# Mutating a nanobody against bacterial thioredoxin

The target is bacterial thioredoxin: MATLAQLLAGDQPVLVDFSAEWCGPCQMLAPVLKEIAREFSGRLTVITIDVDNPKNQTFAASQGVRSVPTLVLFHRGTPVWRATGYRPAAQLSRELRQQLSAIEHVAQE

The starting nanobody, numbered sequentially rather than by an antibody scheme: EVQLVESGGGLVQTGDSLRLSCAASGSSFTFTYMAWFRQAPGKQRELVARVSSDGSTEYADFAKVRFTISRDTAKQTVYLQMSSLRPEDTAVYYCAVATDYQSYWGQGTQVTVSS

The two are predicted to dock like this:
Amino acid sequence: MATLAQLLAGDQPVLVDFSAEWCGPCQMLAPVLKEIAREFSGRLTVITIDVDNPKNQTFAASQGVRSVPTLVLFHRGTPVWRATGYRPAAQLSRELRQQLSAIEHVAQE
Amino acid sequence: EVQLVESGGGLVQTGDSLRLSCAASGSSFTFTYMAWFRQAPGKQRELVARVSSDGSTEYADFAKVRFTISRDTAKQTVYLQMSSLRPEDTAVYYCAVATDYQSYWGQGTQVTVSS
């Protein structure tokens, strides 16, 4: 299995959802992220990280995660976009299209 | 942005009591709940107790008899009164608050219960 670090360092961007089971807005965001994963299949990997699990807490802290849900988009190991709080699928899709377009332009240079 | 400051932790002996407090600042939002969580080394962070905006409370099974959560709505402060402490209560205790859109936690306060 690929480690989290290997996944984040790859060429395909990764959207990391920092989440907790007790978090109501995180529960509302879960179906939104399923829709995003379907829409951006082949362009984006979506993963969810449980911030209450001790194995994830150093990573979450390293990303400055102080609240949930927090979304961080990674490209080649580098965070390139972040957002906090629930948002509907149409909004998140628009935000991600902008970021993926920006990544693709930089890659062509 | 919400900031949370926990206090009241420390080293105590089996059978002792402690009172934890947590003040929330930097927010104009009404919280849907305020809560305490705890995490022992290598373990999942777990709910201890929660108090909702309507005053209703929820406790984990281990806390139902020995711990009491309360809040001071005017000060946006939540408290956890812990009684009859046992070594297995040793953990970092985290304050948490939630809005309709986001949930936050503090840095935590260490509680260590010696036998």

Nothing here is measured in a lab, and every structure and outcome is a computed prediction.

## 1. How would Q102Y with S103T change the interaction?

It likely wouldn't, by the prediction. In the nanobody's CDR3 loop, Gln102 hydrogen-bonds to the target's Ser67 and the backbone of Pro69 and Gly85, while tyrosine only grazes them. Thr103 keeps serine's packing on target Trp22 and its backbone bond to Val68. Glutamine's bonds look dispensable, and the starting design stays.

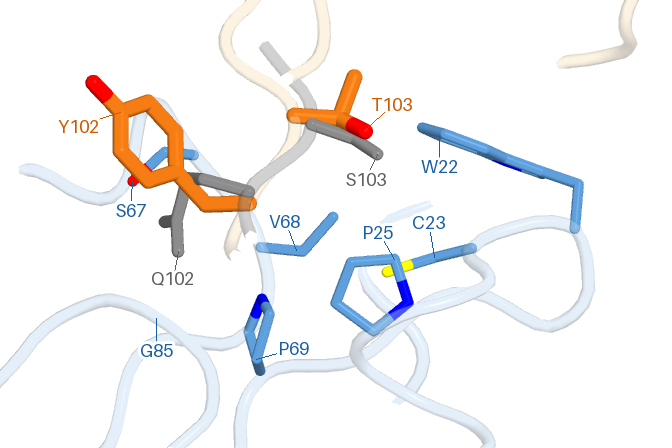
Q102Y and S103T near target Trp22, Ser67 and Val68, with old side chains gray, new ones orange and target residues blue. Here and below, any dashes link polar atoms that lie close in one sampled model; the discussion ignores those that don't recur across predictions.

## 2. Does Y104K do anything to binding?

Not really, it's predicted to be neutral. Lysine rests against the target's Ser67 just as this CDR3 tyrosine does, so the contact apparently needs no aromatic ring.

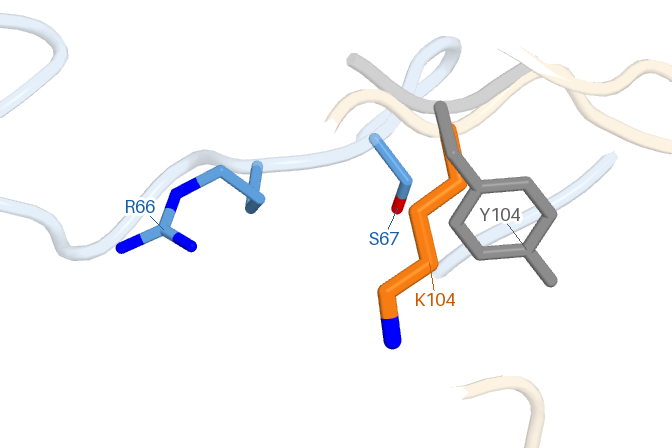
Y104K beside target Arg66 and Ser67.

## 3. Do S56R and Q102G leave binding intact?

Yes, modelled binding is essentially untouched. Position 56, in CDR2, has no lasting target contact as either residue. Gly102 gives up glutamine's hydrogen bonds and packing, another sign that this side chain is expendable.

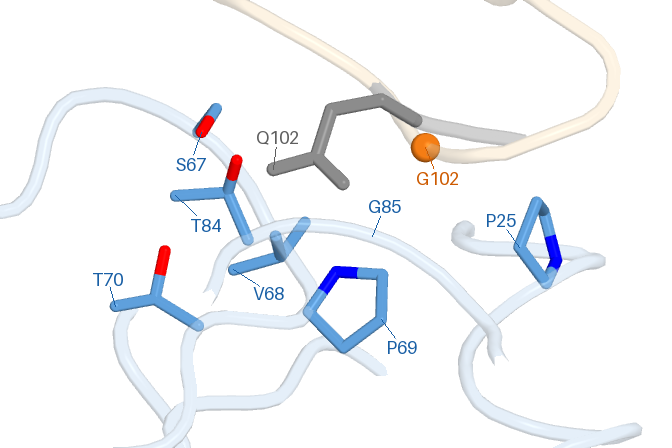
Q102G near target Ser67, Pro69 and Gly85.

## 4. How would R50K with D100A change the interaction?

No real change is expected. Arg50, in CDR2, only brushes the target's Trp22, and lysine drops that contact. In CDR3, Asp100 grazes target Pro25, and alanine grazes Pro25 and Met28. There seems little to lose at either spot.

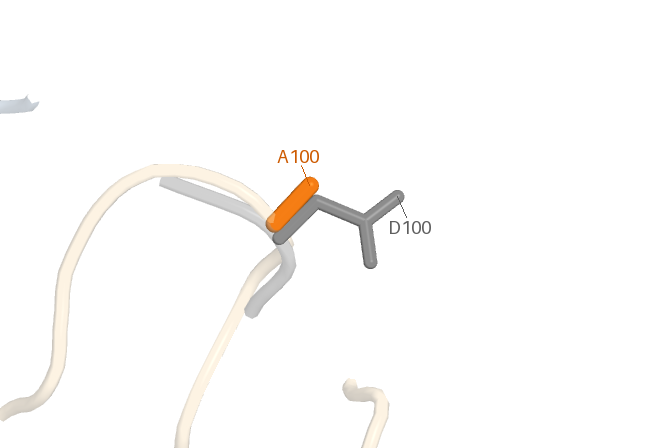
D100A, with no target residue near enough to draw.

## 5. Do A96E and Y101T do anything to binding?

Yes, they weaken predicted binding sharply. Ala96, at the base of CDR3, makes no steady target contact, while Tyr101 shares a backbone hydrogen bond with the target's Tyr86. The mutant has no reliable docked structure. A charge at 96 or a branched residue at 101 might disturb the loop, but the two can't be separated.

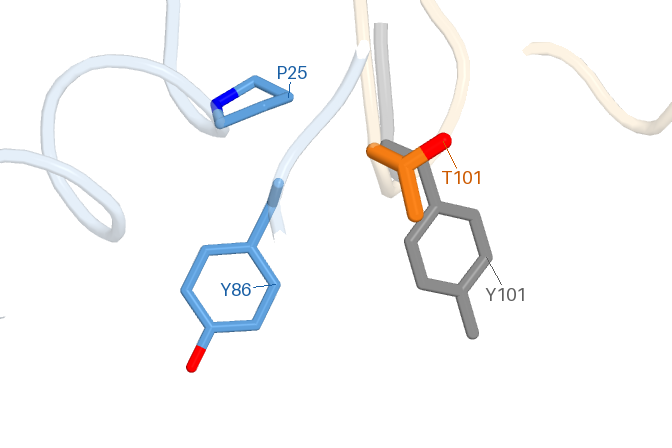
Y101T near target Pro25 and Tyr86.

## 6. Do Y33M and Y104Q leave binding intact?

Yes, the prediction hardly moves. In CDR1, Tyr33 packs on the target's Trp22 and hydrogen-bonds to its backbone. Methionine keeps only the packing, which suggests that nonpolar contact is enough. Gln104 still leans on target Ser67.

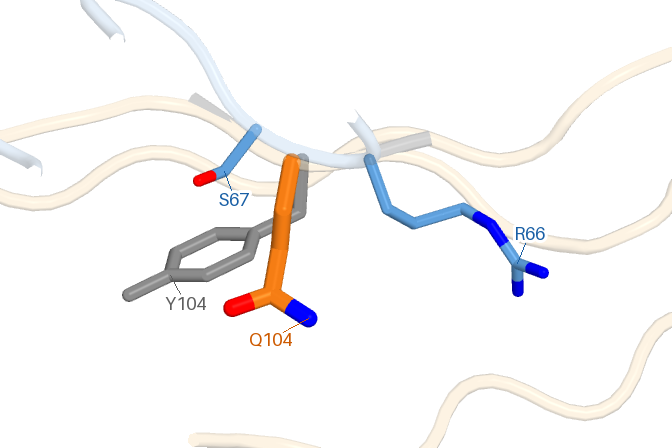
Y104Q beside target Arg66 and Ser67.

## 7. How would Y33I with Q102Y change the interaction?

It would weaken it greatly, the model predicts. Both Tyr33's hold on target Trp22 and Gln102's hydrogen bonds are replaced, and no dependable pose emerges. Tyr102 is tolerated in mutant 1, so suspicion falls on the stiff, branched isoleucine or on the combination.

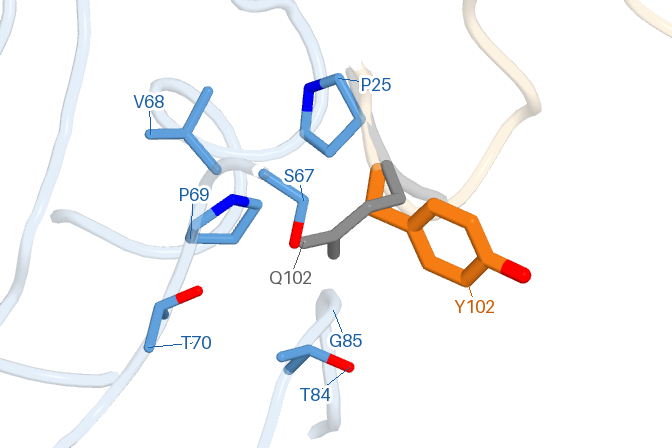
Q102Y near target Ser67, Pro69 and Gly85.

## 8. Do T99D and Y101M do anything to binding?

Yes, they strengthen predicted binding. Met101 keeps the backbone bond to the target's Tyr86 and adds packing against it, plausibly because a flexible, nonpolar chain can settle along the ring. Asp99, also in CDR3, grazes target Pro25 as threonine does. The nanobody's Gln102 shifts from target Val68 and Pro69 toward Gly85. Either mutation could be responsible, and both carry forward in the best design so far.

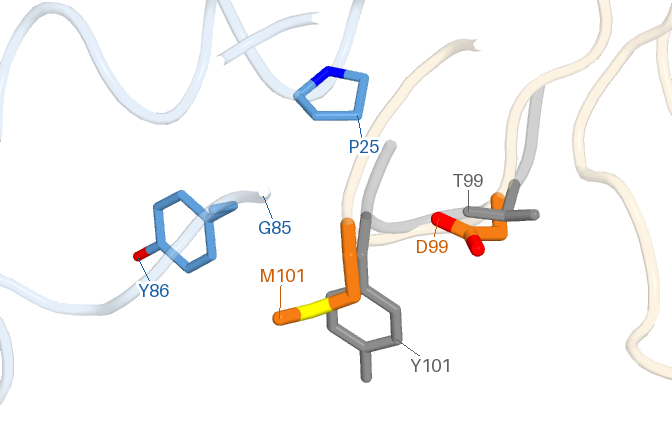
Y101M and T99D near target Pro25, Gly85 and Tyr86.

## 9. Do M101I and Q102M leave binding intact?

No, modelled binding is badly impaired. Ile101 holds the backbone bond to target Tyr86 but loses the packing. Met102 trades glutamine's hydrogen bond to target Ser67 for packing on Thr84, while still touching Gly85. Similar losses are harmless in other mutants, so these contacts don't fully explain the drop.

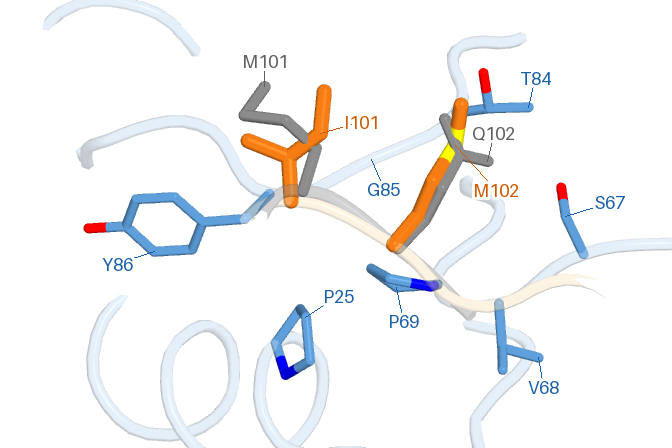
M101I and Q102M near target Ser67, Thr84, Gly85 and Tyr86.

## 10. How would R50W with Q102D change the interaction?

It would be expected to weaken it severely. Arg50 only skims target Trp22, while Gln102 bonds to target Ser67, and the mutant can't be placed with confidence. Tryptophan might crowd the interface, or aspartate might bury an unpaired charge, but neither is tested alone.

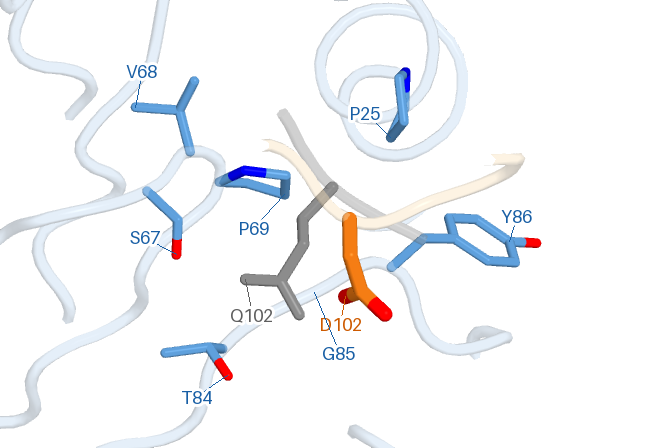
Q102D laid onto the earlier design's pose, near target Ser67, Pro69 and Gly85.

## 11. Do A98I and M101Y do anything to binding?

Yes, predicted binding falls steeply. Ala98, in CDR3, has no steady target contact, Met101 packs on target Tyr86, and the mutant yields no trustworthy pose. Since the starting design docks with Tyr101, extra bulk at 98 is the likelier problem, though that is an inference.

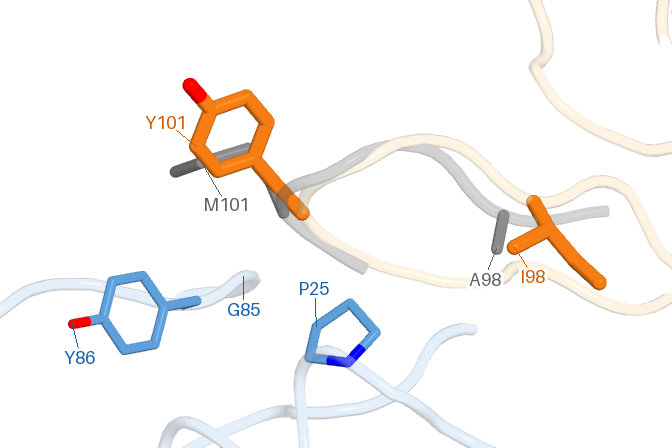
M101Y and A98I near target Pro25, Gly85 and Tyr86.

## 12. Do R50K and M101L leave binding intact?

Yes, it's computed to be about the same. Lys50 again loses a faint contact with target Trp22. Leu101 keeps the backbone bond to target Tyr86 without methionine's packing, so that packing appears optional. Unlike threonine and isoleucine, leucine doesn't branch next to the backbone, which may suit this position.

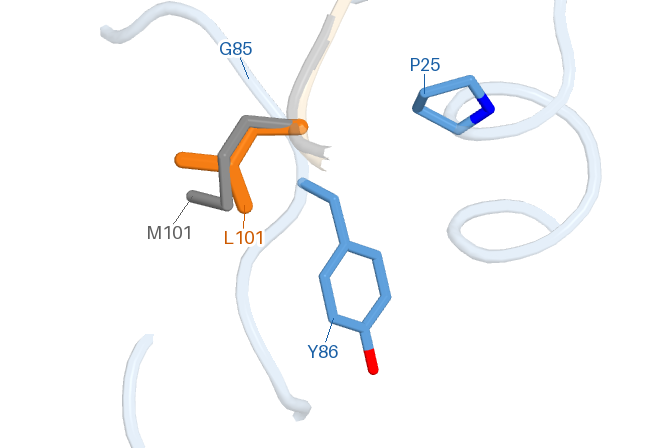
M101L near target Pro25, Gly85 and Tyr86.

## 13. How would S103L change the interaction?

It would strengthen it, according to the model. Ser103 packs on the target's Trp22, whereas leucine packs on Val68, and both keep the backbone bond to Val68. A larger nonpolar side chain probably covers this hydrophobic spot better. The gain belongs to this one mutation, which joins the best design so far.

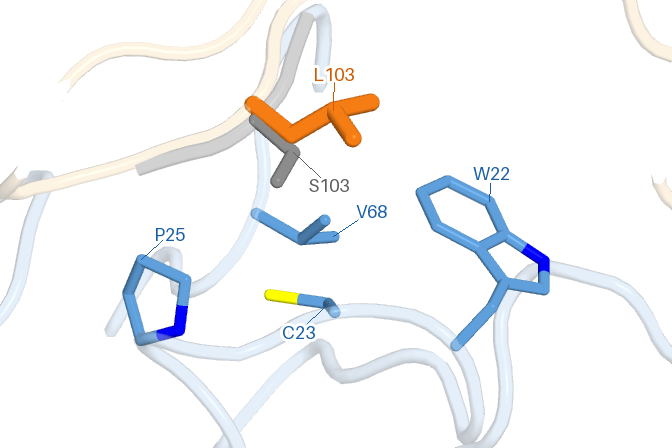
S103L among target Trp22, Cys23, Pro25 and Val68.

## 14. Do Y33W and Q102A do anything to binding?

Yes, they strengthen modelled binding. By now Tyr33 only brushes the target's Trp22, and tryptophan's broader ring restores the packing. Ala102 sheds the hydrogen bond to target Ser67 and makes only light contacts.

Nearby, the nanobody's Arg50 now packs on target Trp22 and Leu103 on Cys23, while Trp105 gains packing on Ala20 and loses it on Arg66. The pair may let the surfaces sit closer, though neither can claim the credit alone. Both are kept.

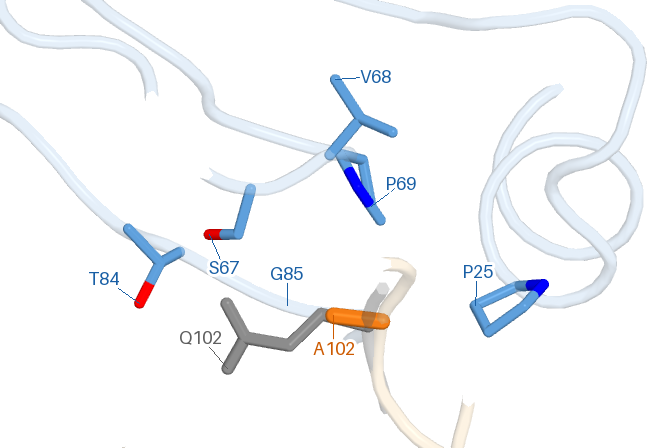
Q102A near target Ser67, Val68, Pro69 and Gly85.

## 15. Do D99T and Y104H leave binding intact?

Yes, the predicted interaction is essentially unchanged. Thr99 skims target Pro25 as aspartate does, and histidine takes over tyrosine's packing on target Ser67. Neither is kept.

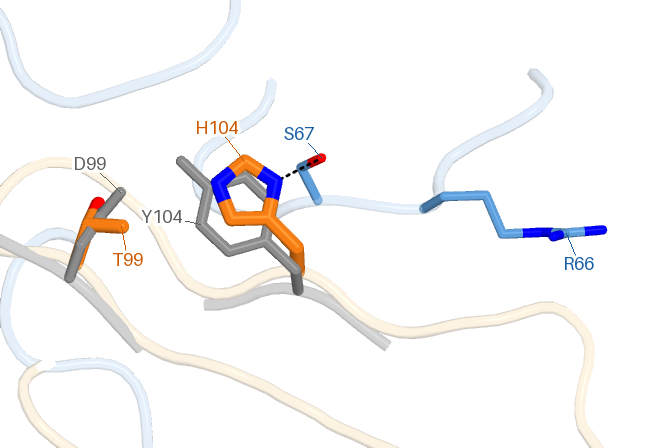
Y104H and D99T, with target Arg66 and Ser67.

## 16. How would D99T alone change the interaction?

It would weaken it, the model predicts. Both residues merely graze target Pro25, so the contacts offer no explanation. Aspartate may help through charge or loop shape, and His104 may offset its loss in the previous mutant. Asp99 stays.

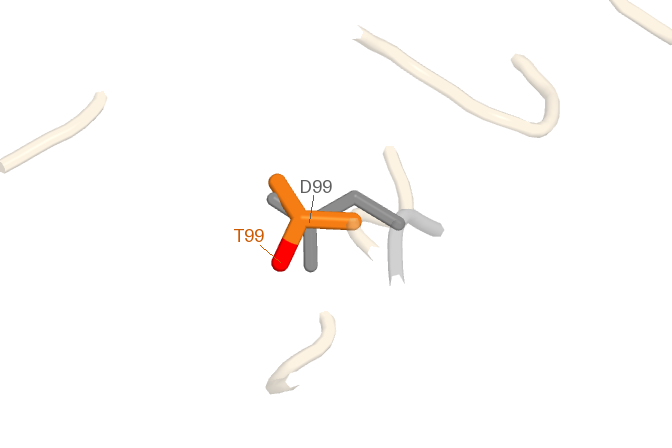
D99T, with no target residue within drawing range.

## 17. Does D100M do anything to binding?

Not really, it's neutral in the model. Methionine only brushes target Pro25, just like aspartate. This position seems too peripheral for a nonpolar side chain to find useful packing.

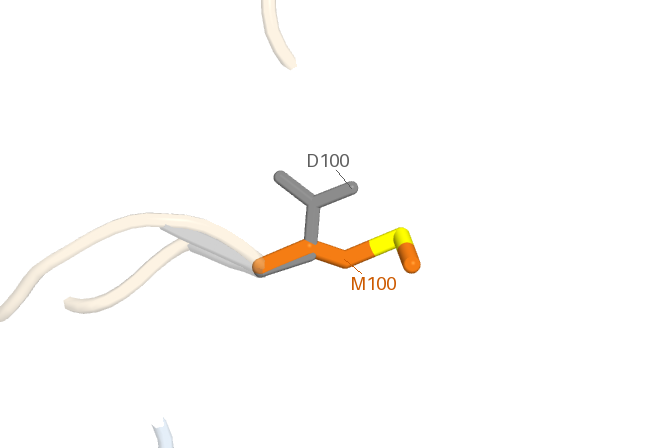
D100M, with no target residue close enough to show.

## 18. Do E58K and D99P leave binding intact?

No, predicted binding is heavily impaired. Glu58, in CDR2, packs on the target's Trp22, and lysine loses that contact, while Pro99 no longer reaches target Pro25. The nanobody's Leu47 and Arg50 also leave Trp22, although Trp105 moves onto it. The charge reversal, a proline-stiffened loop or both could be disrupting this pocket.

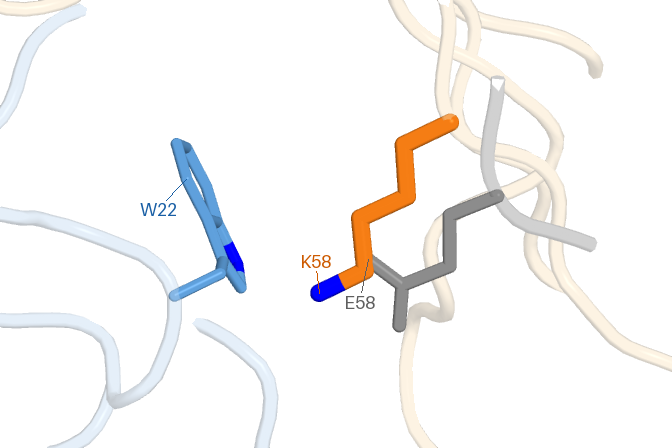
E58K beside target Trp22.

## What this target wants

The best design overall is mutant 14, which carries Y33W, T99D, Y101M, Q102A and S103L. It has a confidently modelled interface and is predicted to bind far better than the starting nanobody.

Its sequence is: EVQLVESGGGLVQTGDSLRLSCAASGSSFTFTWMAWFRQAPGKQRELVARVSSDGSTEYADFAKVRFTISRDTAKQTVYLQMSSLRPEDTAVYYCAVADDMALYWGQGTQVTVSS

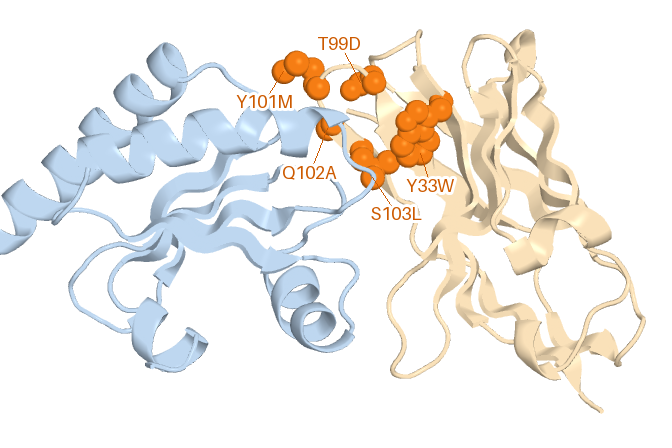
The final complex, with the target pale blue, the nanobody pale orange and the side chains that differ from the start as orange spheres.

The predictions favor enclosing the target's Trp22, here with the nanobody's Trp33, Phe37, Leu47, Arg50 and Glu58. Position 33 seems to suit a large side chain that can pack on that ring. CDR3 holds on through backbone bonds from 101 to target Tyr86 and from 103 to target Val68. Methionine or leucine suits 101, and leucine at 103 adds nonpolar packing on target Val68 and Cys23. Aspartate is favored over threonine at 99, alanine suffices at 102, and 100 and 104 look permissive.

The framework also carries the interface, though no mutant tests it. The nanobody's Gln39, Gln44 and Arg45 make polar contacts with target Asp50, Asp52 and Gln57, including a salt bridge from Arg45 to Asp52. Its Trp105 packs on target Ala20, Val51, Ser67 and Val68.

The predictions disfavor mutants with isoleucine at 33, threonine or isoleucine at 101, added bulk or charge at 96 or 98, Trp50 with Asp102, and Lys58 with Pro99. All come from double mutants, so they are cautions about those pairs more than rules for single residues.